How can a small protein grip a surface that is part oil, part exposed backbone and part charge? This site on a bacterial mRNA interferase, an RNA-cleaving toxin, poses all three problems. Its helices display nonpolar side chains, the edge of a strand offers hydrogen bonds, and charged residues line the rim.

The target sequence is: MERGDIFLVSLNPTSGHEQQGTRPVLIVSPGAFNRLTKTSIVLPITSGSNFARTAGFTVSLMRAGTQTTGVVRCDQPRALDIGSRRGRKLESVPAAVIDEVMAKLATILE

The starting design is a 63-residue minibinder, with two helices and a short strand between them: MRSKRMEDIIEILDEIFALMAKVMLESKAKGDDKYGDGANVADLFKKALKKAAKRFKKRKAAQ

Structure prediction before any mutation:
Amino acid sequence: MERGDIFLVSLNPTSGHEQQGTRPVLIVSPGAFNRLTKTSIVLPITSGSNFARTAGFTVSLMRAGTQTTGVVRCDQPRALDIGSRRGRKLESVPAAVIDEVMAKLATILE
Amino acid sequence: MRSKRMEDIIEILDEIFALMAKVMLESKAKGDDKYGDGANVADLFKKALKKAAKRFKKRKAAQ
Repeated sequence: MERGDIFLVSLNPTSGHEQQGTRPVLIVSPGAFNRLTKTSIVLPITSGSNFARTAGFTVSLMRAGTQTTGVVRCDQPRALDIGSRRGRKLESVPAAVIDEVMAKLATILE
Repeated sequence: MRSKRMEDIIEILDEIFALMAKVMLESKAKGDDKYGDGANVADLFKKALKKAAKRFKKRKAAQ
């Protein structure tokens, strides 16, 4: 599990009743973090209709050259144990995409 | 090829993740489940970012 990987993962809690559905997530934490903490920091990828209201904190995948589509929500980082959730790797994003995401993360305080 | 500005951004973010990892591991060691699997870490990320930004500004001023 490396920075720039997209995994398809269930966001349900361990009980399986809250936050229904399986969603793509983008890993933004480095491998050293992932090994040390046994979790990855991920950003959800959504297709929600409110993208214009959060445009400063999102990265669109529309022209990214990825097979995964949607918008990366840079304001919603989660800690996930992807392995225990039996997540499936979909792809790794191009360097330009991960660089844009990292730049947006750096601006989150503004 | 990455620019120097992007290299600086990545360095800051890696420092943020290191600060986050420290807090997460300390919390786990106390038996606190606050930052476990599935946790929203936006507040932790924001606090770590403020700390890392302060360190980065100090390094820039020393150049």

All structures and changes in binding described here are a computational model's assessment of predicted interfaces, and none has been measured. Each mutant is built on the template, the best design so far, and is compared with it. Edits always refer to binder residues, and target residues are marked as such.

What happens when the first helix receives Leu13Tyr/Asp14Glu?

Result: Predicted affinity is essentially unchanged, and the starting design remains the template. Like the leucine, Tyr13 rests against target Met102 and Leu105, and it adds a hydrogen bond to the backbone of that methionine. Glu14 keeps the negative charge but loses the aspartate's salt bridge to target Arg3. A gain and a loss may cancel, or both may be minor.

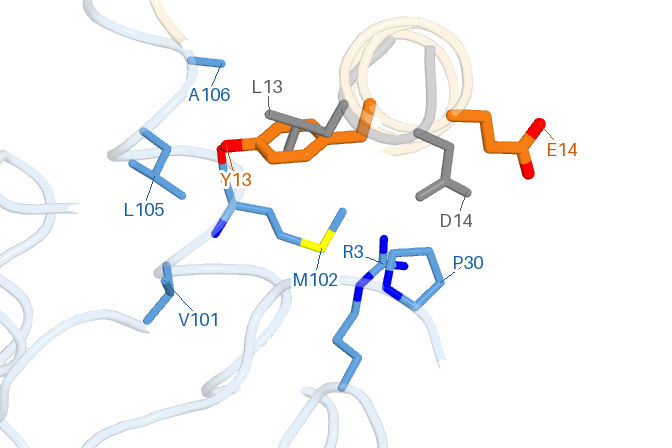
Leu13Tyr/Asp14Glu near target Arg3, Met102 and Leu105, with old side chains in gray, new ones in orange and target residues in blue. Each close-up shows one of several predicted models, with close polar atoms joined by dashes; the discussion ignores those that don't recur across predictions.

How does the same helix respond to Met6Arg/Asp14Glu/Leu25Ser?

Result: Predicted affinity falls sharply. Met6 lay against target Asp99, whereas Arg6 only grazes it despite their opposite charges, and binder Arg2 loses its salt bridge to that aspartate. The small, polar Ser25 gives up most of the leucine's contact with target Leu36 and Thr37. Glu14 again makes no lasting contact, but the previous mutant tolerated it, so suspicion falls mainly on the other two edits.

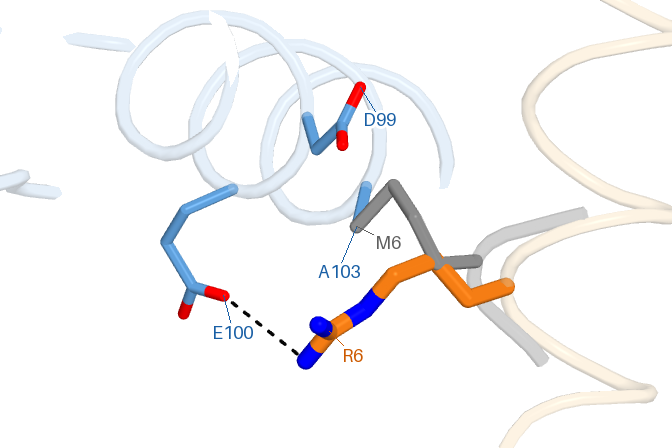
Met6Arg beside target Asp99, Glu100 and Ala103, with the old binder overlaid on the new pose.

What comes of Asp14Met/Ala21Tyr/Lys50Leu, which alters both helices?

Result: The modelled interface deteriorates severely, and the binder can no longer be placed reliably. In the template, Asp14 pairs with target Arg3, Ala21 sits against target Phe33, and Lys50 leans on target Leu109. A tyrosine might overcrowd the space that suits alanine, but without trustworthy new contacts this remains a guess.

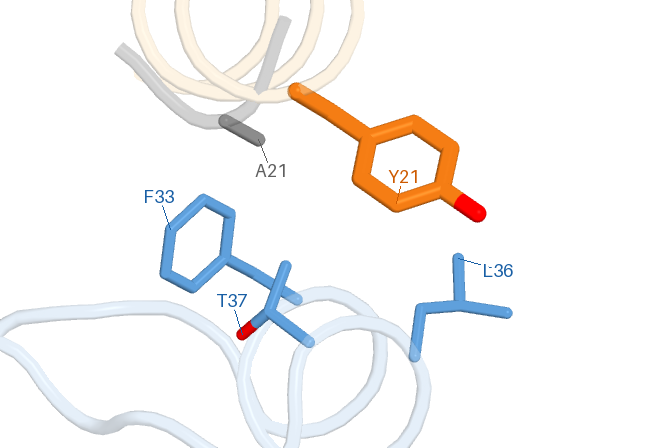
Ala21Tyr with target Phe33, Leu36 and Thr37.

What if each helix gains a methionine, through Leu13Met/Phe45Met?

Result: Predicted affinity rises, and this mutant becomes the template. Met13 keeps the leucine's contacts with target Met102 and Leu105 and also reaches Ala106. Met45 exchanges the ring's partners, target Leu105 and Ile108, for Pro77 and Leu109. Nearby, binder Ile9 picks up target Met102, and binder Leu49 picks up target Glu110. Flexible, unbranched side chains may follow this nonpolar surface more closely, though neither edit can be credited alone.

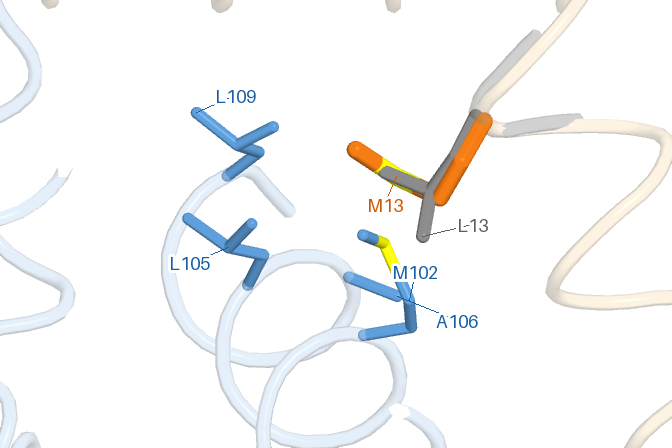
Leu13Met among target Met102, Leu105, Ala106 and Leu109.

How do the aromatic rings of Arg2His/Ile9Trp/Lys46Phe fare?

Result: They are predicted to impair binding. In the opening loop, His2 loses the arginine's salt bridge to target Asp99, as one might expect of a mostly neutral side chain. Position 9 shifts from target Met102 and Ala103 to Ala106, while binder Met13 loses target Leu105 and Ala106, perhaps displaced by the tryptophan. Position 46 leaves target Leu109 for Asp75, Leu105 and Ile108, which apparently does not make up for the losses.

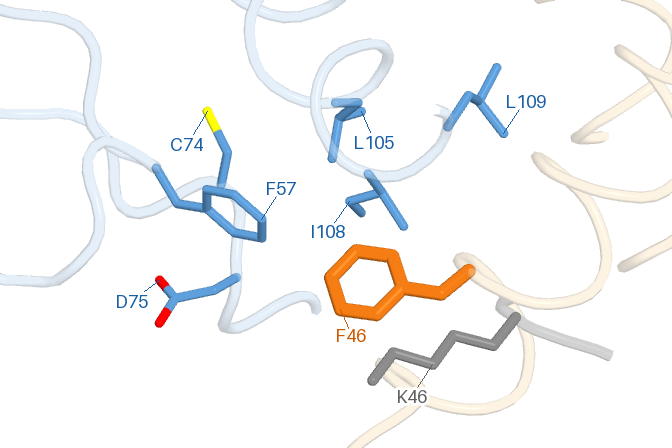
Lys46Phe near target Asp75, Leu105, Ile108 and Leu109.

What does an exchange among hydrophobic residues, Met6Trp/Phe17Leu/Leu49Val, do?

Result: Predicted affinity is much lower. Phe17, midway along the first helix, spreads across target Val28, Ser29, Pro30 and Ile41. Leu17 gains target Phe33 but lets go of Val28 and Pro30. In the second helix, Val49 retains target Leu109 and loses Glu110, while binder Trp6 still meets target Asp99. The two smaller side chains probably cover the surface less well.

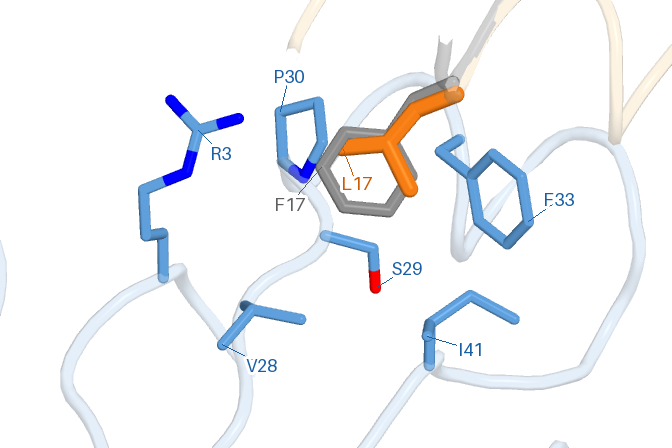
Phe17Leu with target Val28, Ser29, Pro30, Phe33 and Ile41.

Where does Asp14Pro/Leu25His/Leu49Ile take the design?

Result: These edits are predicted to diminish binding greatly. Pro14 cannot form the salt bridge to target Arg3, and because proline lacks a backbone amide hydrogen, it may also distort the helix. Consistent with that, its neighbour Met13 loses target Leu105 and Ala106. His25 abandons target Leu36, and Ile49, like valine before it, keeps target Leu109 without Glu110.

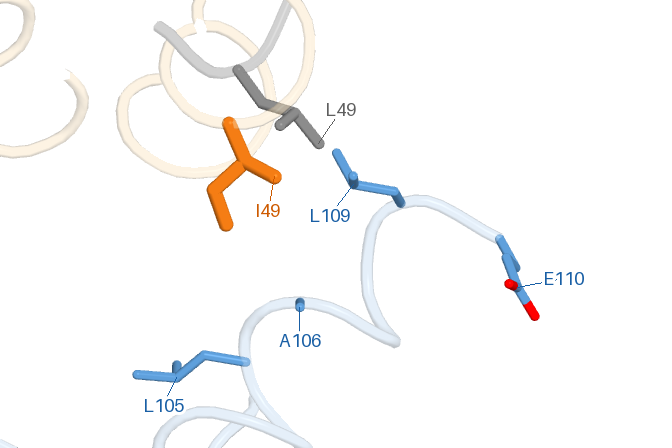
Leu49Ile beside target Leu105, Ala106, Leu109 and Glu110.

What follows from Val41Tyr/Met45Val/Lys46Val, around the start of the second helix?

Result: Predicted affinity falls steeply. Tyr41 preserves the backbone hydrogen bond to target Pro77, although its packing moves from target Arg78 to Ala79. Both new valines lose target Leu109, which the longer methionine and lysine reached. Even a charged lysine offers a useful stretch of hydrocarbon, and valine may be too short here, as well as less suited to a helix.

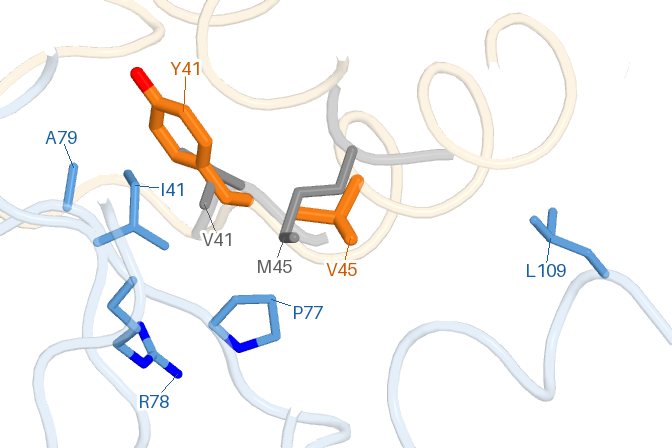
Val41Tyr and Met45Val with target Ile41, Pro77, Arg78, Ala79 and Leu109.

What is the effect of Ile10Leu/Glu15Asp/Ala42Ser, spread over both helices?

Result: The modelled interface improves, and all three edits enter the template. The contacts do not explain why. Position 10 still touches target Met102, position 42 still touches target Pro77, and position 15 has no stable partner before or after. Leucine favors helices more than isoleucine does, which could contribute.

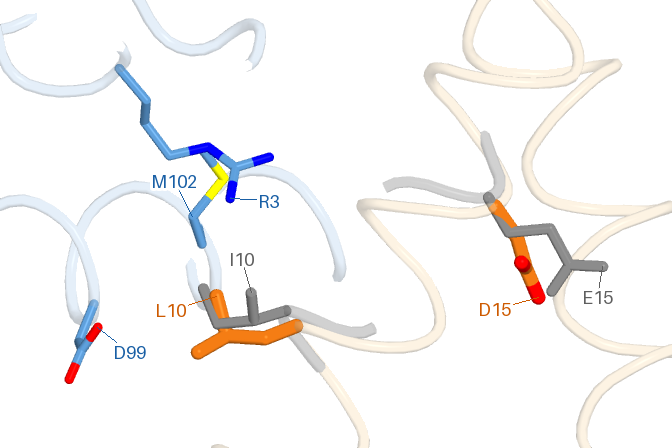
Ile10Leu and Glu15Asp, shown with target Arg3, Asp99 and Met102.

What about Asn40Gln/Val41Leu, which adds a carbon to each side chain where the strand meets a loop?

Result: Predicted affinity is lower. Gln40, like the asparagine, only brushes target Pro77 and Arg78. Leu41 keeps the valine's contacts and adds target Ala79, but elsewhere binder Phe17 loses target Phe33 and binder Leu49 loses target Glu110. Extra bulk at this junction may nudge the helices out of position.

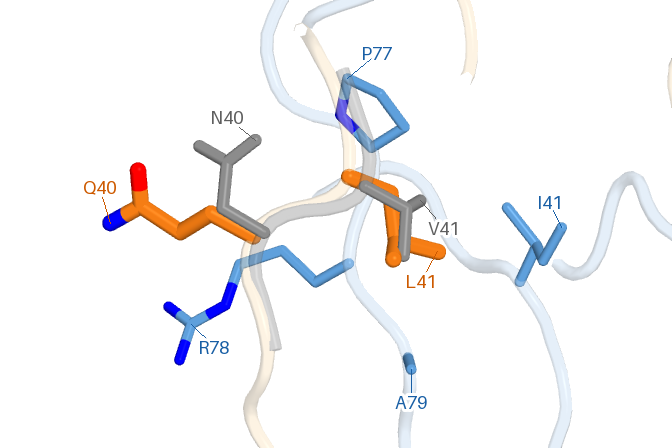
Asn40Gln/Val41Leu next to target Ile41, Pro77, Arg78 and Ala79.

How does Phe17Tyr/Gly38Phe, in the first helix and the strand, turn out?

Result: The pair is predicted to diminish binding. Tyr17 replaces packing against target Val28 with a hydrogen bond to its backbone, and it reaches target Met102. Phe38 keeps the glycine's backbone hydrogen bonds and adds contacts with target Leu11, Arg78 and Leu80. These gains do not account for the outcome. Burying a hydroxyl, or fitting a ring where glycine sat, may cost more than it returns.

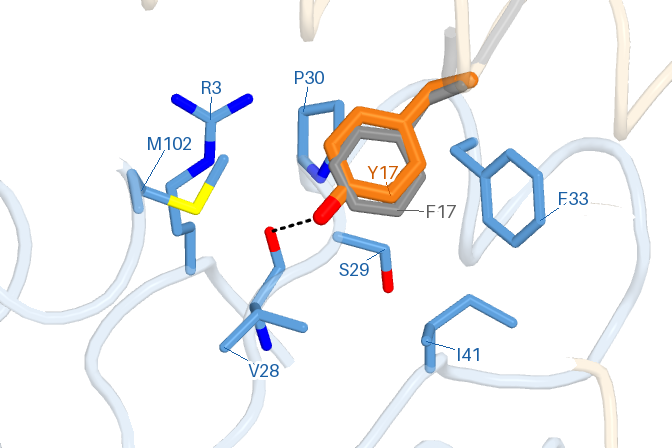
Phe17Tyr amid target Val28, Pro30, Phe33, Ile41 and Met102.

What happens with Met6Ile/Leu10Pro/Met24Gln along the first helix?

Result: The modelled interface deteriorates greatly. Ile6 loses target Asp99, Pro10 loses target Met102, and the salt bridge from binder Arg2 to target Asp99 disappears. The proline plausibly disturbs this end of the helix. At the far end, Gln24 leaves target Phe33 to touch Thr37 and hydrogen-bond with Thr39, trading an aromatic partner for polar ones.

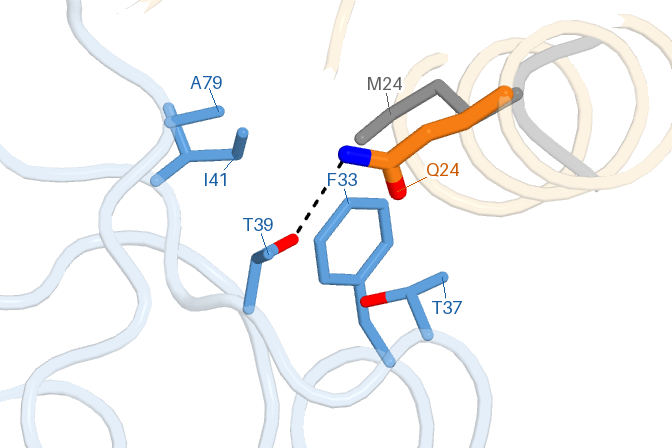
Met24Gln near target Phe33, Thr37 and Thr39.

How does the design take Ala39Gly/Leu49Val, in the strand and the second helix?

Result: Predicted affinity is far lower. Gly39 maintains the backbone pairing with target Ala79, but binder Gly38 loses its hydrogen bond to target Arg78, suggesting that consecutive glycines loosen the strand. Val49 again loses target Glu110 and, as in the earlier mutant carrying it, binder Lys46 parts from target Leu109. Either edit could be responsible.

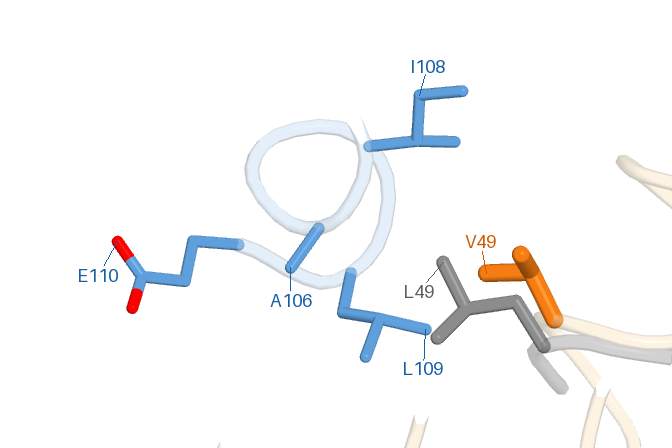
Leu49Val with target Ala106, Ile108, Leu109 and Glu110.

What do the helical edits Ile16Met/Ser27Asn/Ala53Val bring?

Result: They are predicted to boost binding, and they pass into the template. None of the old residues has a persistent target contact, and of the new ones only Met16 skims target Leu109. Binder Met45 gains target Ile41, so a subtle resettling of the helices is possible, but the contacts give no clear cause. Binder Gly38 loses its bond to target Arg78 and binder Leu49 loses target Glu110, so neither interaction appears essential, and their loss alone is unlikely to explain the previous result.

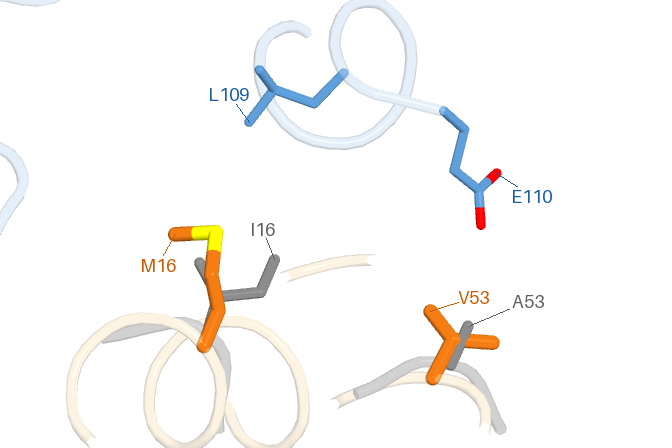
Ile16Met and Ala53Val, shown with target Leu109 and Glu110.

What does Met1Gln/Asn27Ser/Asn40Asp do, with edits in the opening loop, first helix and strand?

Result: Predicted affinity holds about level, and the template is retained. Positions 1 and 27 have no settled contact with the target in either form. Asn40 lay against target Arg78, whereas Asp40 makes only glancing contact with target Pro77 and Arg78. Placing opposite charges near each other does not guarantee a salt bridge.

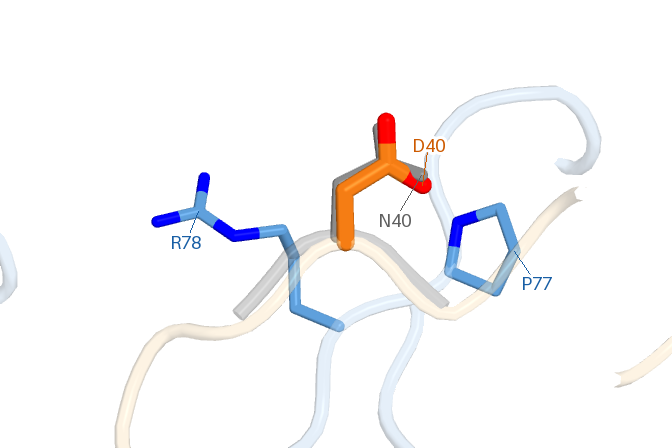
Asn40Asp beside target Pro77 and Arg78.

How does Leu10Glu/Leu25Ile, in the first helix, compare with the template?

Result: Predicted affinity falls. Leu10 rested on target Met102, but Glu10 leaves it and scarcely reaches target Arg3. Ile25 still meets target Leu36, while binder Met45 loses target Ile41. Replacing a nonpolar contact with a poorly paired charge is a likely cost, although the two edits are not tested separately.

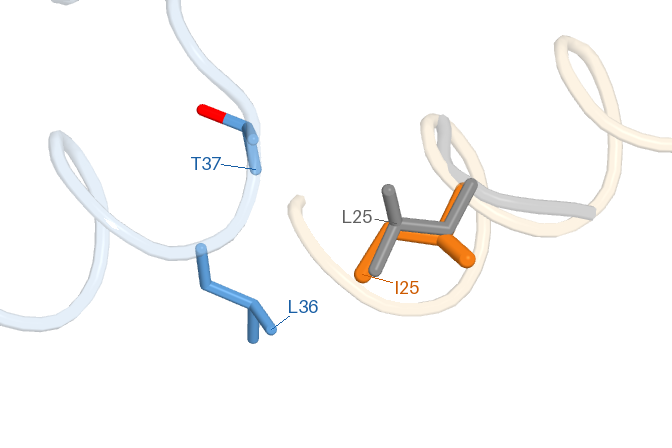
Leu25Ile next to target Leu36 and Thr37.

The best design overall carries Leu13Met/Phe45Met, Ile10Leu/Glu15Asp/Ala42Ser and Ile16Met/Ser27Asn/Ala53Val. Its predicted affinity is far higher than that of the starting design, and its interface is modelled with confidence.

Its sequence is: MRSKRMEDILEIMDDMFALMAKVMLENKAKGDDKYGDGANVSDLMKKALKKAVKRFKKRKAAQ

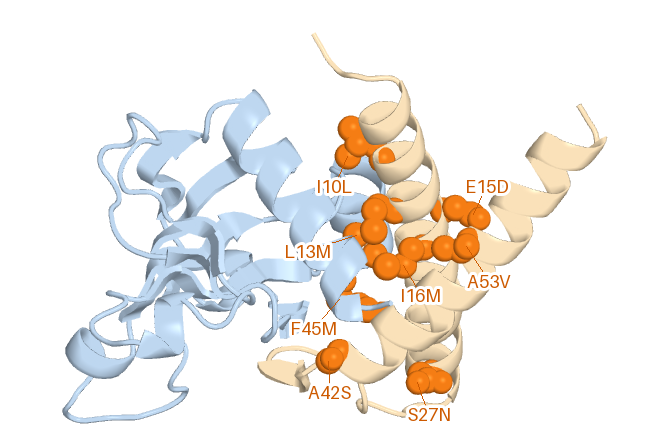
The whole final complex, with the target in pale blue, the binder in pale orange and side chains that differ from the start as orange spheres.

What, then, does this target want? Because every mutant combines edits, preferences at single positions are inferences. The predictions favor a nonpolar face on the binder's first helix: Leu10 and a flexible Met13 against target Met102, Phe17 across target Val28, Pro30, Phe33 and Ile41, a small Ala21 and Met24 against target Phe33, and Leu25 on target Leu36. On the second helix, they favor Met45, Lys46 and Leu49, whose hydrocarbon portions gather around target Leu109.

Between the helices, the favored design pairs its backbone with target Ala79 and Pro77 through compact residues, Gly38, Ala39 and Val41. At the rim it keeps Arg2 and Met6 at target Asp99, Asp37 at target Arg85, and Asp14 at target Arg3, although that last salt bridge can be lost in an otherwise comparable mutant.

The predictions argue against proline in the first helix, polar replacements on its nonpolar face, larger side chains at positions 38 and 41, valine at 45 and 46, and valine or isoleucine at 49. They favor side chains that fit the surface over those that merely touch more of it, and they leave room for gains at positions just outside the interface.